Minibinder design against a Dimargaritaceae DOPA 4,5-dioxygenase

The target was a DOPA 4,5-dioxygenase from the Dimargaritaceae, or possibly one domain of that protein.

Target sequence: MASATIFPSPIAAYDIHVYFDHTNVDQTQIAQQFHAHIAKTFPNLRLFGLCRGPVGPHVTGMFQGIIGTPEEFGAVVPWLTLNRRGLSILLHPHTGDDVADHSIYAIWIGDQMPINLDVLRRLRH

The binding site combined a long loop, parts of the nearby strands and a helical surface toward the C-terminus. The binder was a helical miniprotein of 64 residues.

Starting binder sequence: MSAREREADIEYSYRLFKRMPRLHERIERLKDKYPGSDDPRVKGELRALERELERLERELERLQ

Modelled complex:
């Protein structure tokens, strides 16, 4: 069987969100260091800078990456399990159902964190 | 700050946040279509998109 080059429908991509306590200077420094480590290890990964406070459904600081292919998924996800420096990571698909993507379809690496699903429900309209 | 104002800020910041992957995708498509291009129109478009991404990042920071 040939290796899959795209995710199965309806998955368009996967997001990762790496959470940190933005009110804690040491944990923010850990998140900055981890962000840099990801960028160096996966220079082609779509990776965005730290948000140092709540954004949308994300109730602490976090930063986002986007995994576009099954090959990227297979390389990045195992690496995250070994290198996350104790930070919690939400791994969720893009299916078109934001609420489900952040809840029933979500995968957590490390401790599960609170997600404000009500924000996502309101934005549907 | 009222609950309504907090909800508006959350929604606004999330709308900004969701635009960032779209801009990044446009940048990557342009780079893929014209790899290593010296064309000033391509370079100008790339810089404009990169500035907009930086602007969104700064705006999100101000909302934190």
């Amino acid at each position: 069987m040939a290796s899959a080059t795209i995710f199965p429908s309806p998955i368009a991509a996967y997001d990762i969100h790496v959470y940190f306590d933005h009110t804690n200077v040491d944990q923010t420094q850990i998140a900055q260091q981890f962000h840099a480590h990801i960028a160096k290890t996966f220079p082609n990964l779509r990776l965005f800078g730290l948000c140092r406070g709540p954004v949308g459904p994300h109730v602490t600081g976090m930063f986002q990456g986007i995994i576009g292919t099954p090959e990227e998924f297979g390389a990045v996800v195992p690496w995250l399990t070994l290198n996350r420096r104790g930070l919690s990571i939400l791994l969720h698909p893009h299916t078109g159902d934001d609420v489900a993507d952040h809840s029933i379809y979500a995968i957590w690496i490390g401790d599960q964190m609170p997600i404000n699903l009500d924000v996502l429900r309101r934005l549907r309209h | 700050m009222s609950a309504r104002e907090r909800e508006a800020d959350i929604e606004y910041s999330y709308r900004l946040f969701k635009r960032m992957p779209r801009l990044h995708e446009r940048i990557e498509r342009l780079k893929d279509k014209y790899p290593g291009s010296d064309d000033p129109r391509v370079k100008g478009e790339l810089r404009a998109l990169e500035r907009e991404l930086e602007r969104l990042e700064r705006e999100l920071e101000r909302l934190q």

All structures and effects described here came from computation, and none was measured by experiment. Each candidate carried one replacement in the binder and was compared with the working design, the best sequence up to that point.

The first candidate, H24I, replaced a histidine in the binder's first helix that lay against target Arg46 and Phe48. The binder bearing it was predicted to stick to the target less well than the working design, and it was set aside. Isoleucine touched the same residues, and binder Glu28 gained a salt bridge to Arg46, so the contacts did not explain the decline. A polar side chain may be more at home beside the arginine.

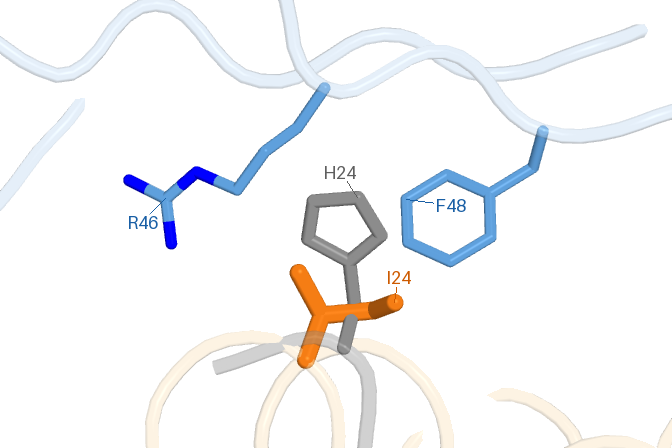
The H24I replacement beside target Arg46 and Phe48, with the old side chain in gray, the new one in orange and target residues in blue. Each close-up shows one of several predicted models, with close polar atoms joined by dashes; the text goes by what most predictions agree on, which may be fewer bonds.

K18S shortened a first-helix lysine that formed a salt bridge with target Asp98. In the prediction this binder matched the working design, which stayed in place. Serine made no steady contact, and binder Glu7 and Glu11 let go of target Arg122. Meanwhile binder Phe17 traded target Cys51 for His58, binder Pro21 reached target His94, and binder His24 hydrogen-bonded to target Arg46. These shifts may have offset one another.

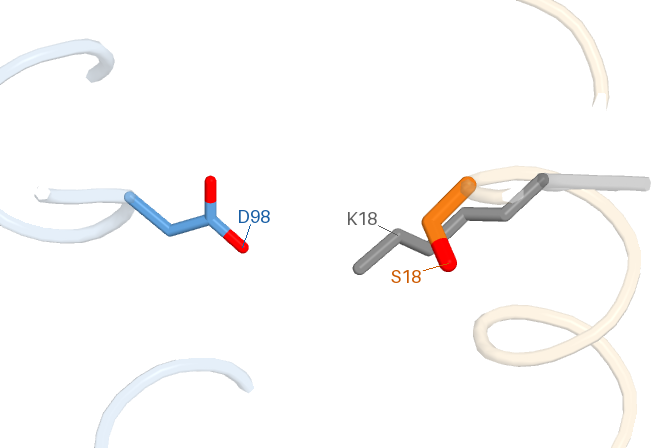
The K18S replacement with target Asp98.

E7Y put an aromatic ring near the start of the first helix, where glutamate had rested against target Arg122. Predicted affinity came out at parity, and the replacement was not kept. Tyrosine lay against both Arg122 and Val119 of the target, but at this edge of the site the extra contact apparently added little.

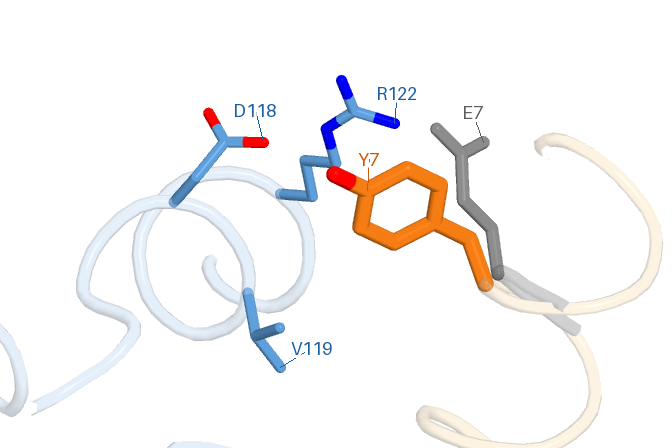
The E7Y replacement with target Asp118, Val119 and Arg122.

E7Q exchanged the same glutamate, next to target Arg122, for its neutral amide. Computed binding was essentially unchanged, so Glu7 remained. Glutamine only grazed target Val119 and Arg122. With acidic, aromatic and neutral polar residues faring alike, the position seemed to contribute little.

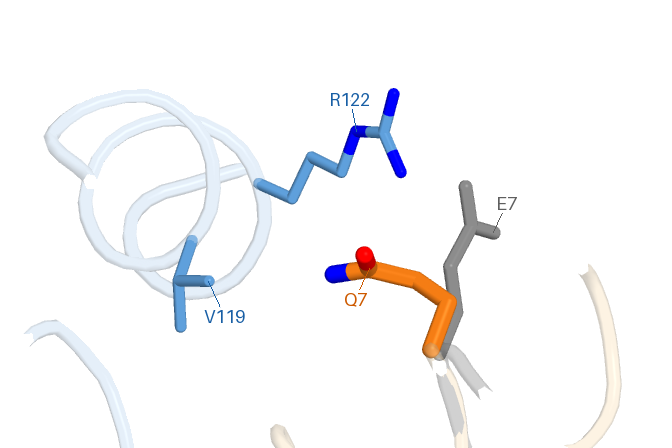
The E7Q replacement with target Val119 and Arg122.

K18P placed proline at the lysine that paired with target Asp98. The variant showed greatly reduced binding in the prediction and was dropped. No reliable pose emerged. Since serine had given up the same salt bridge without a net cost, the likelier cause was the backbone: proline lacks the amide hydrogen a helix needs and could have distorted this stretch.

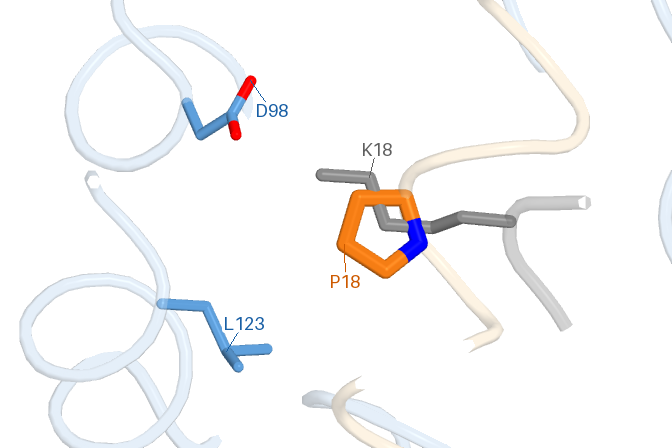
The K18P replacement with target Asp98 and Leu123.

P21T replaced a proline within the first helix that sat against target Phe48 and Ile66. The binder bearing it was predicted to stick far better, and it became the working design. Threonine kept the Ile66 contact and added a hydrogen bond to target Gln64. Farther along, binder Ile10 settled against target Pro54 and Val55 and made a backbone hydrogen bond with Gly56, although binder Glu7, Phe17 and His24 each lost a contact. Both the hydroxyl and a more regular helix may have helped seat the binder.

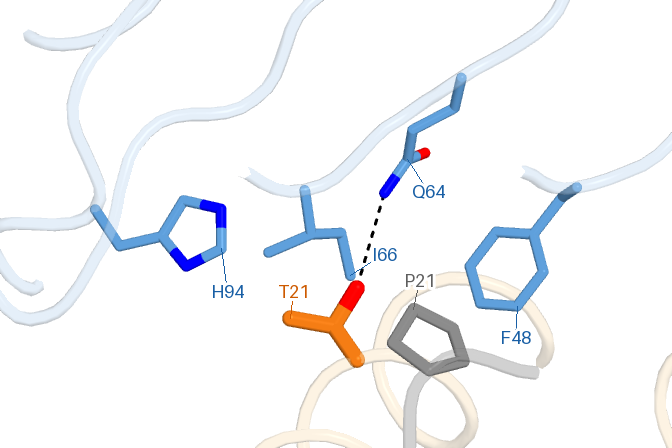
The P21T replacement with target Phe48, Gln64, Ile66 and His94.

L53I altered a leucine in the second helix that touched target Arg46 and Phe48. This binder was predicted to outbind the working design, and the replacement was carried forward with P21T. Isoleucine touched only Phe48, and binder Leu60 lost its contact with target Cys51. The shrinking contacts did not account for the gain, though the different branching may have fitted the phenyl ring better.

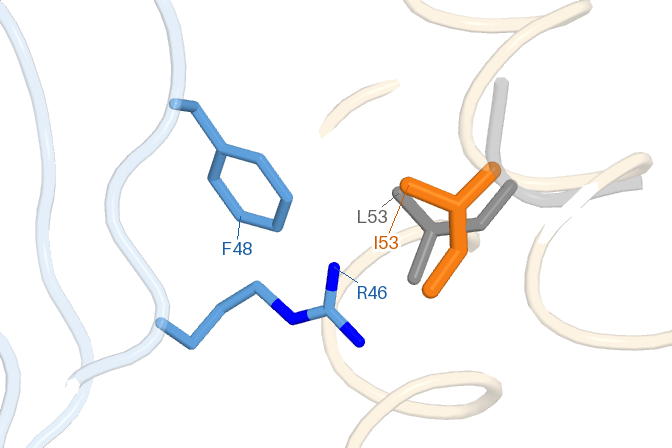
The L53I replacement with target Arg46 and Phe48.

Y14W enlarged a first-helix tyrosine that nestled among target Val55, Gly56, Pro57, Leu120 and Leu123 and hydrogen-bonded to Asp98. The result was a large loss of predicted affinity, and Tyr14 stayed. The complex could not be modelled with confidence, leaving no contacts to interpret. The bulkier indole may have been hard to accommodate with the neighboring binder side chains as they then stood.

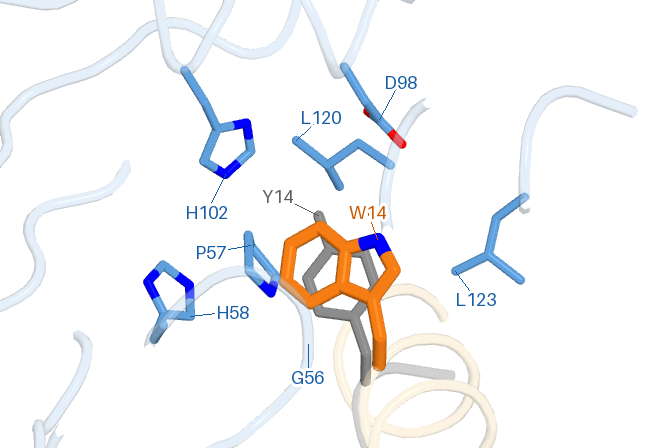
The Y14W replacement with target Gly56, Pro57, His58, Asp98, His102, Leu120 and Leu123.

Y14F kept that ring but removed the hydroxyl that bonded to target Asp98. Computed binding was greatly weakened relative to the working design, and the candidate was discarded. Again there was no trustworthy pose. Because only the hydroxyl differed, it probably helped to anchor a ring of this size in this version of the binder.

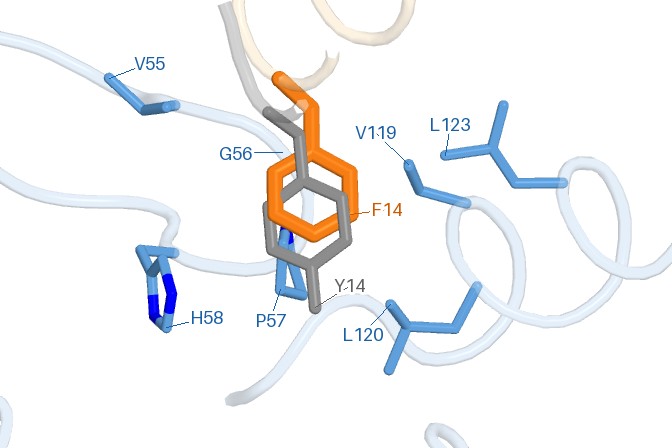
The Y14F replacement with target Val55, Gly56, Pro57, His58, Val119, Leu120 and Leu123.

I10L changed the branching of the first-helix isoleucine that lay along target Pro54, Val55 and Gly56 and bonded to Gly56 through its backbone. The variant showed much poorer predicted binding and was not adopted. Leucine kept the backbone bond and Pro54, but touched target Val119 in place of Val55. Binder Glu11, Ser13 and Arg15 gained contacts nearby, while binder Phe17 and Met20 left target Phe48 and binder Thr21 lost its bond to target Gln64. A local change of shape seemed to have shifted the whole helix.

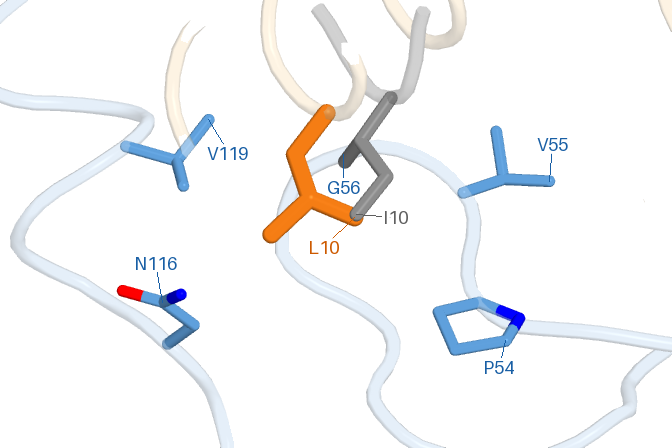
The I10L replacement with target Pro54, Val55, Gly56, Asn116 and Val119.

I10W put a much larger side chain against the same target segment, Pro54 to Gly56. The binder bearing it was expected to stick far less well than the working design, so Ile10 remained. Tryptophan retained Pro54, Val55 and the backbone bond, and binder Thr21 reached target His94, but binder Tyr14 lost its hydrogen bond to target Asp98. Both replacements at this position disturbed polar contacts elsewhere, suggesting that isoleucine's shape helped position the helix.

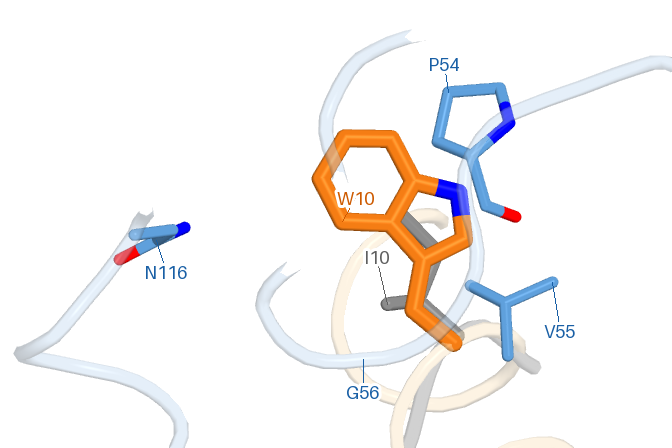
The I10W replacement with target Pro54, Val55, Gly56 and Asn116.

I53Y introduced an aromatic ring where the second-helix isoleucine met target Phe48. This binder badly underperformed the working design in the prediction and was set aside. Tyrosine scarcely reached Phe48, binder Phe17 lost that residue, and binder Ile10 and Ser13 came away from target Val55. New contacts from binder His24, Glu25 and Gln64 did not compensate. The ring was probably too large for the space and displaced the binder.

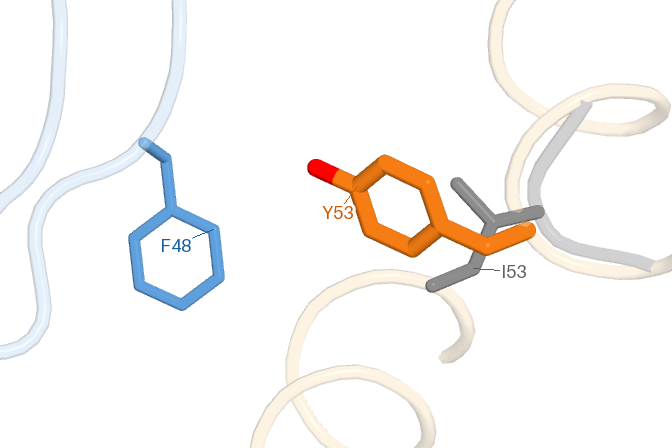
The I53Y replacement with target Phe48, the earlier binder being superimposed on the new pose.

F17H made a polar ring of the first-helix phenylalanine that contacted target Phe48, Cys51, Val55, Met62 and Gln64. Predicted affinity fell sharply, and the replacement was not kept. Histidine held all of these but Cys51 and hydrogen-bonded to target Gln64, while binder His24 gained target Phe48 and binder Glu57 lost it. Burying a polar ring in this largely hydrophobic patch likely cost more than the hydrogen bond returned.

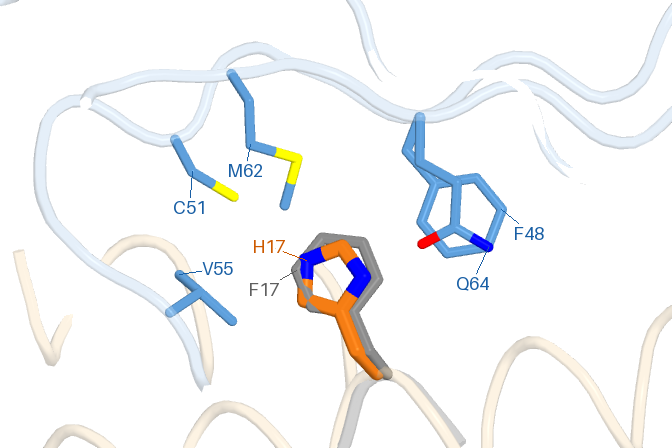
The F17H replacement with target Phe48, Cys51, Val55, Met62 and Gln64.

F17L set a smaller, aliphatic side chain in the same patch around target Phe48 and Val55. Computed binding improved, and the replacement joined P21T/L53I in the working design. Leucine touched target Phe48, Val55 and Gln64, giving up Cys51 and Met62, and binder Leu60 returned to Cys51. The patch appeared to need hydrophobicity more than a ring, and the smaller residue may have let the second helix approach.

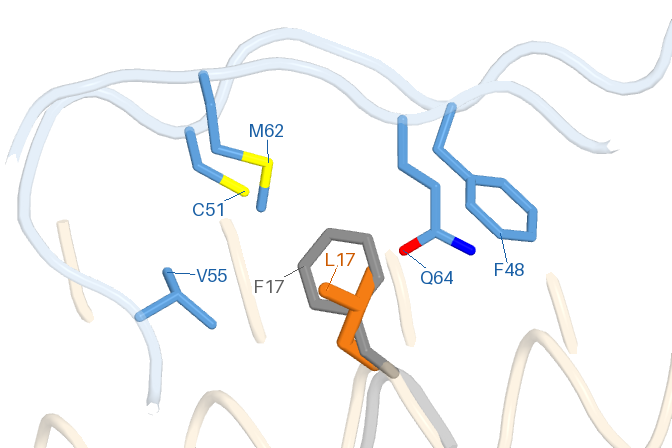
The F17L replacement with target Phe48, Cys51, Val55, Met62 and Gln64.

E11V removed a first-helix glutamate that formed a salt bridge with target Arg122 and leaned on Leu123. The variant showed about the same predicted binding, and Glu11 was retained. Valine only brushed target Val119 and Leu123. The salt bridge seemed dispensable, perhaps because water competes well with such pairs at the rim of an interface.

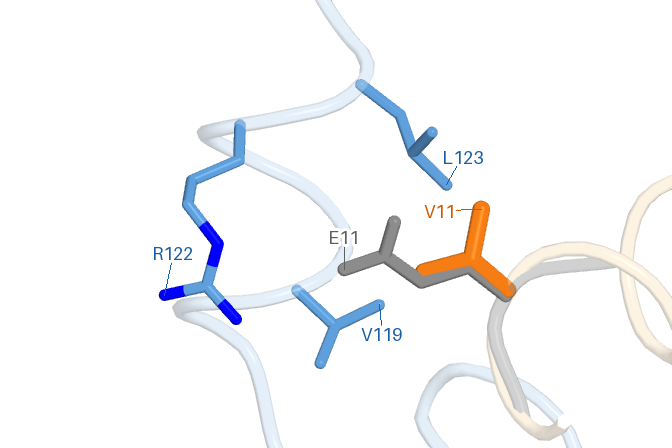
The E11V replacement with target Val119, Arg122 and Leu123.

Y14W was then tried on the binder containing Leu17, where Tyr14 still lay between the target's loop and its Leu120 and Leu123 and bonded to Asp98. The binder bearing it was predicted to stick as well as the working design, which was left unchanged. Tryptophan kept the tyrosine's nonpolar contacts and added target His102, without the Asp98 bond. The two Y14W candidates differed only at binder position 17, about one helical turn away, so leucine may have allowed an adjustment that phenylalanine had blocked. The indole's larger surface could then have made up for the missing hydroxyl.

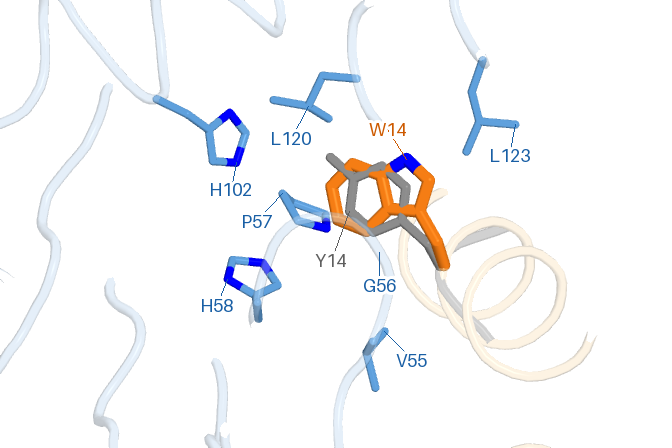
The Y14W replacement with target Val55, Gly56, Pro57, His58, His102, Leu120 and Leu123.

E50K reversed the charge of a second-helix glutamate that formed a salt bridge with target Arg46. This binder was predicted to fall far short of the working design and was dropped. Lysine found no stable partner, and binder Glu57 lost its hydrogen bond to the backbone of target Gly49, although binder His24 gained target Phe48. Repulsion from Arg46 may have compounded the loss of the salt bridge, but no neutral replacement was tried to separate the two effects.

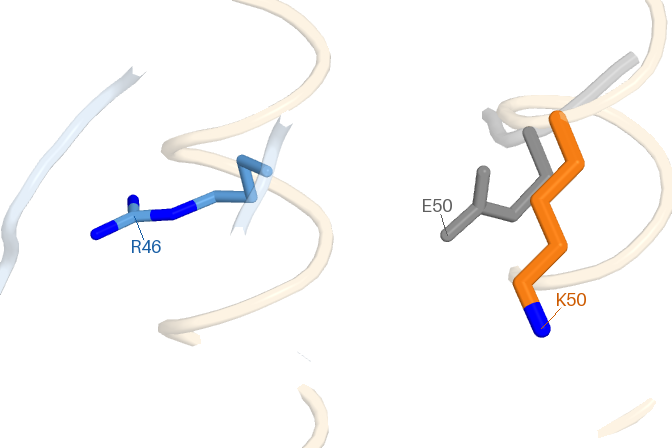
The E50K replacement with target Arg46.

E57Q neutralized the second-helix glutamate that lay against target Phe48 and hydrogen-bonded to the backbone of Gly49. Predicted affinity was level with the working design, and Glu57 stayed. Glutamine preserved the hydrogen bond and rested on Gly49 instead of Phe48, suggesting that the charge was unnecessary.

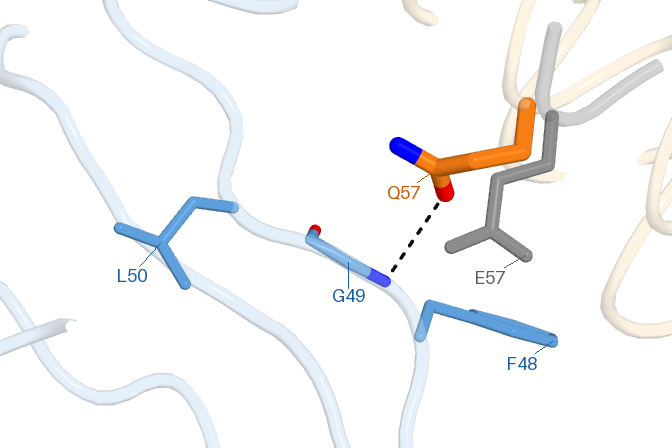
The E57Q replacement with target Phe48, Gly49 and Leu50.

E57S put a short side chain at that same position beside target Phe48 and Gly49. Computed binding was again about unchanged, and the replacement was not taken up. Serine made no lasting contact with the target, so even the hydrogen bond appeared to matter little.

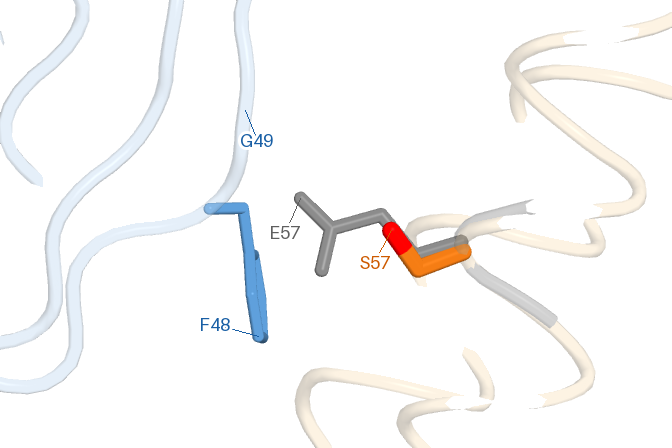
The E57S replacement with target Phe48 and Gly49.

The best design overall was F17L/P21T/L53I. Its predicted binding was far better than that of the starting binder, and its interface was modelled with confidence.

Final binder sequence: MSAREREADIEYSYRLLKRMTRLHERIERLKDKYPGSDDPRVKGELRALEREIERLERELERLQ

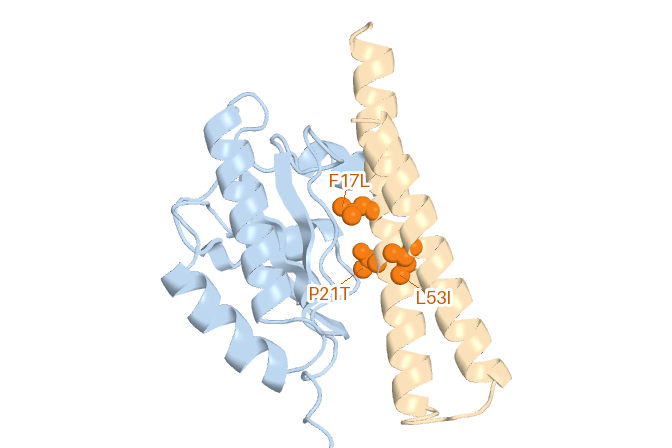
The final complex, with the target in pale blue, the binder in pale orange and the side chains that differ from the start as orange spheres.

Taken together, the predictions favored a first helix seated closely along the target's loop. At binder position 10 they preferred isoleucine, lying on target Pro54 to Gly56, over leucine or tryptophan. At position 14 they favored tyrosine, which combined nonpolar contacts with a hydrogen bond to target Asp98. Tryptophan equalled it only alongside Leu17, and phenylalanine did poorly in the one background tested. Around target Phe48 they favored moderately sized aliphatic residues, leucine at binder position 17 and isoleucine at 53. Threonine at 21, bonding to target Gln64, gave the largest predicted gain. Near target Arg46 they preferred histidine at binder position 24 and glutamate at 50.

Binder positions 7, 11 and 57 tolerated the replacements tried, and position 18 accepted serine, so several salt bridges and hydrogen bonds appeared individually optional. The predictions argued against proline within the binding helix, a polar ring at 17, a bulky ring at 53, isoleucine at 24 and a positive charge facing target Arg46.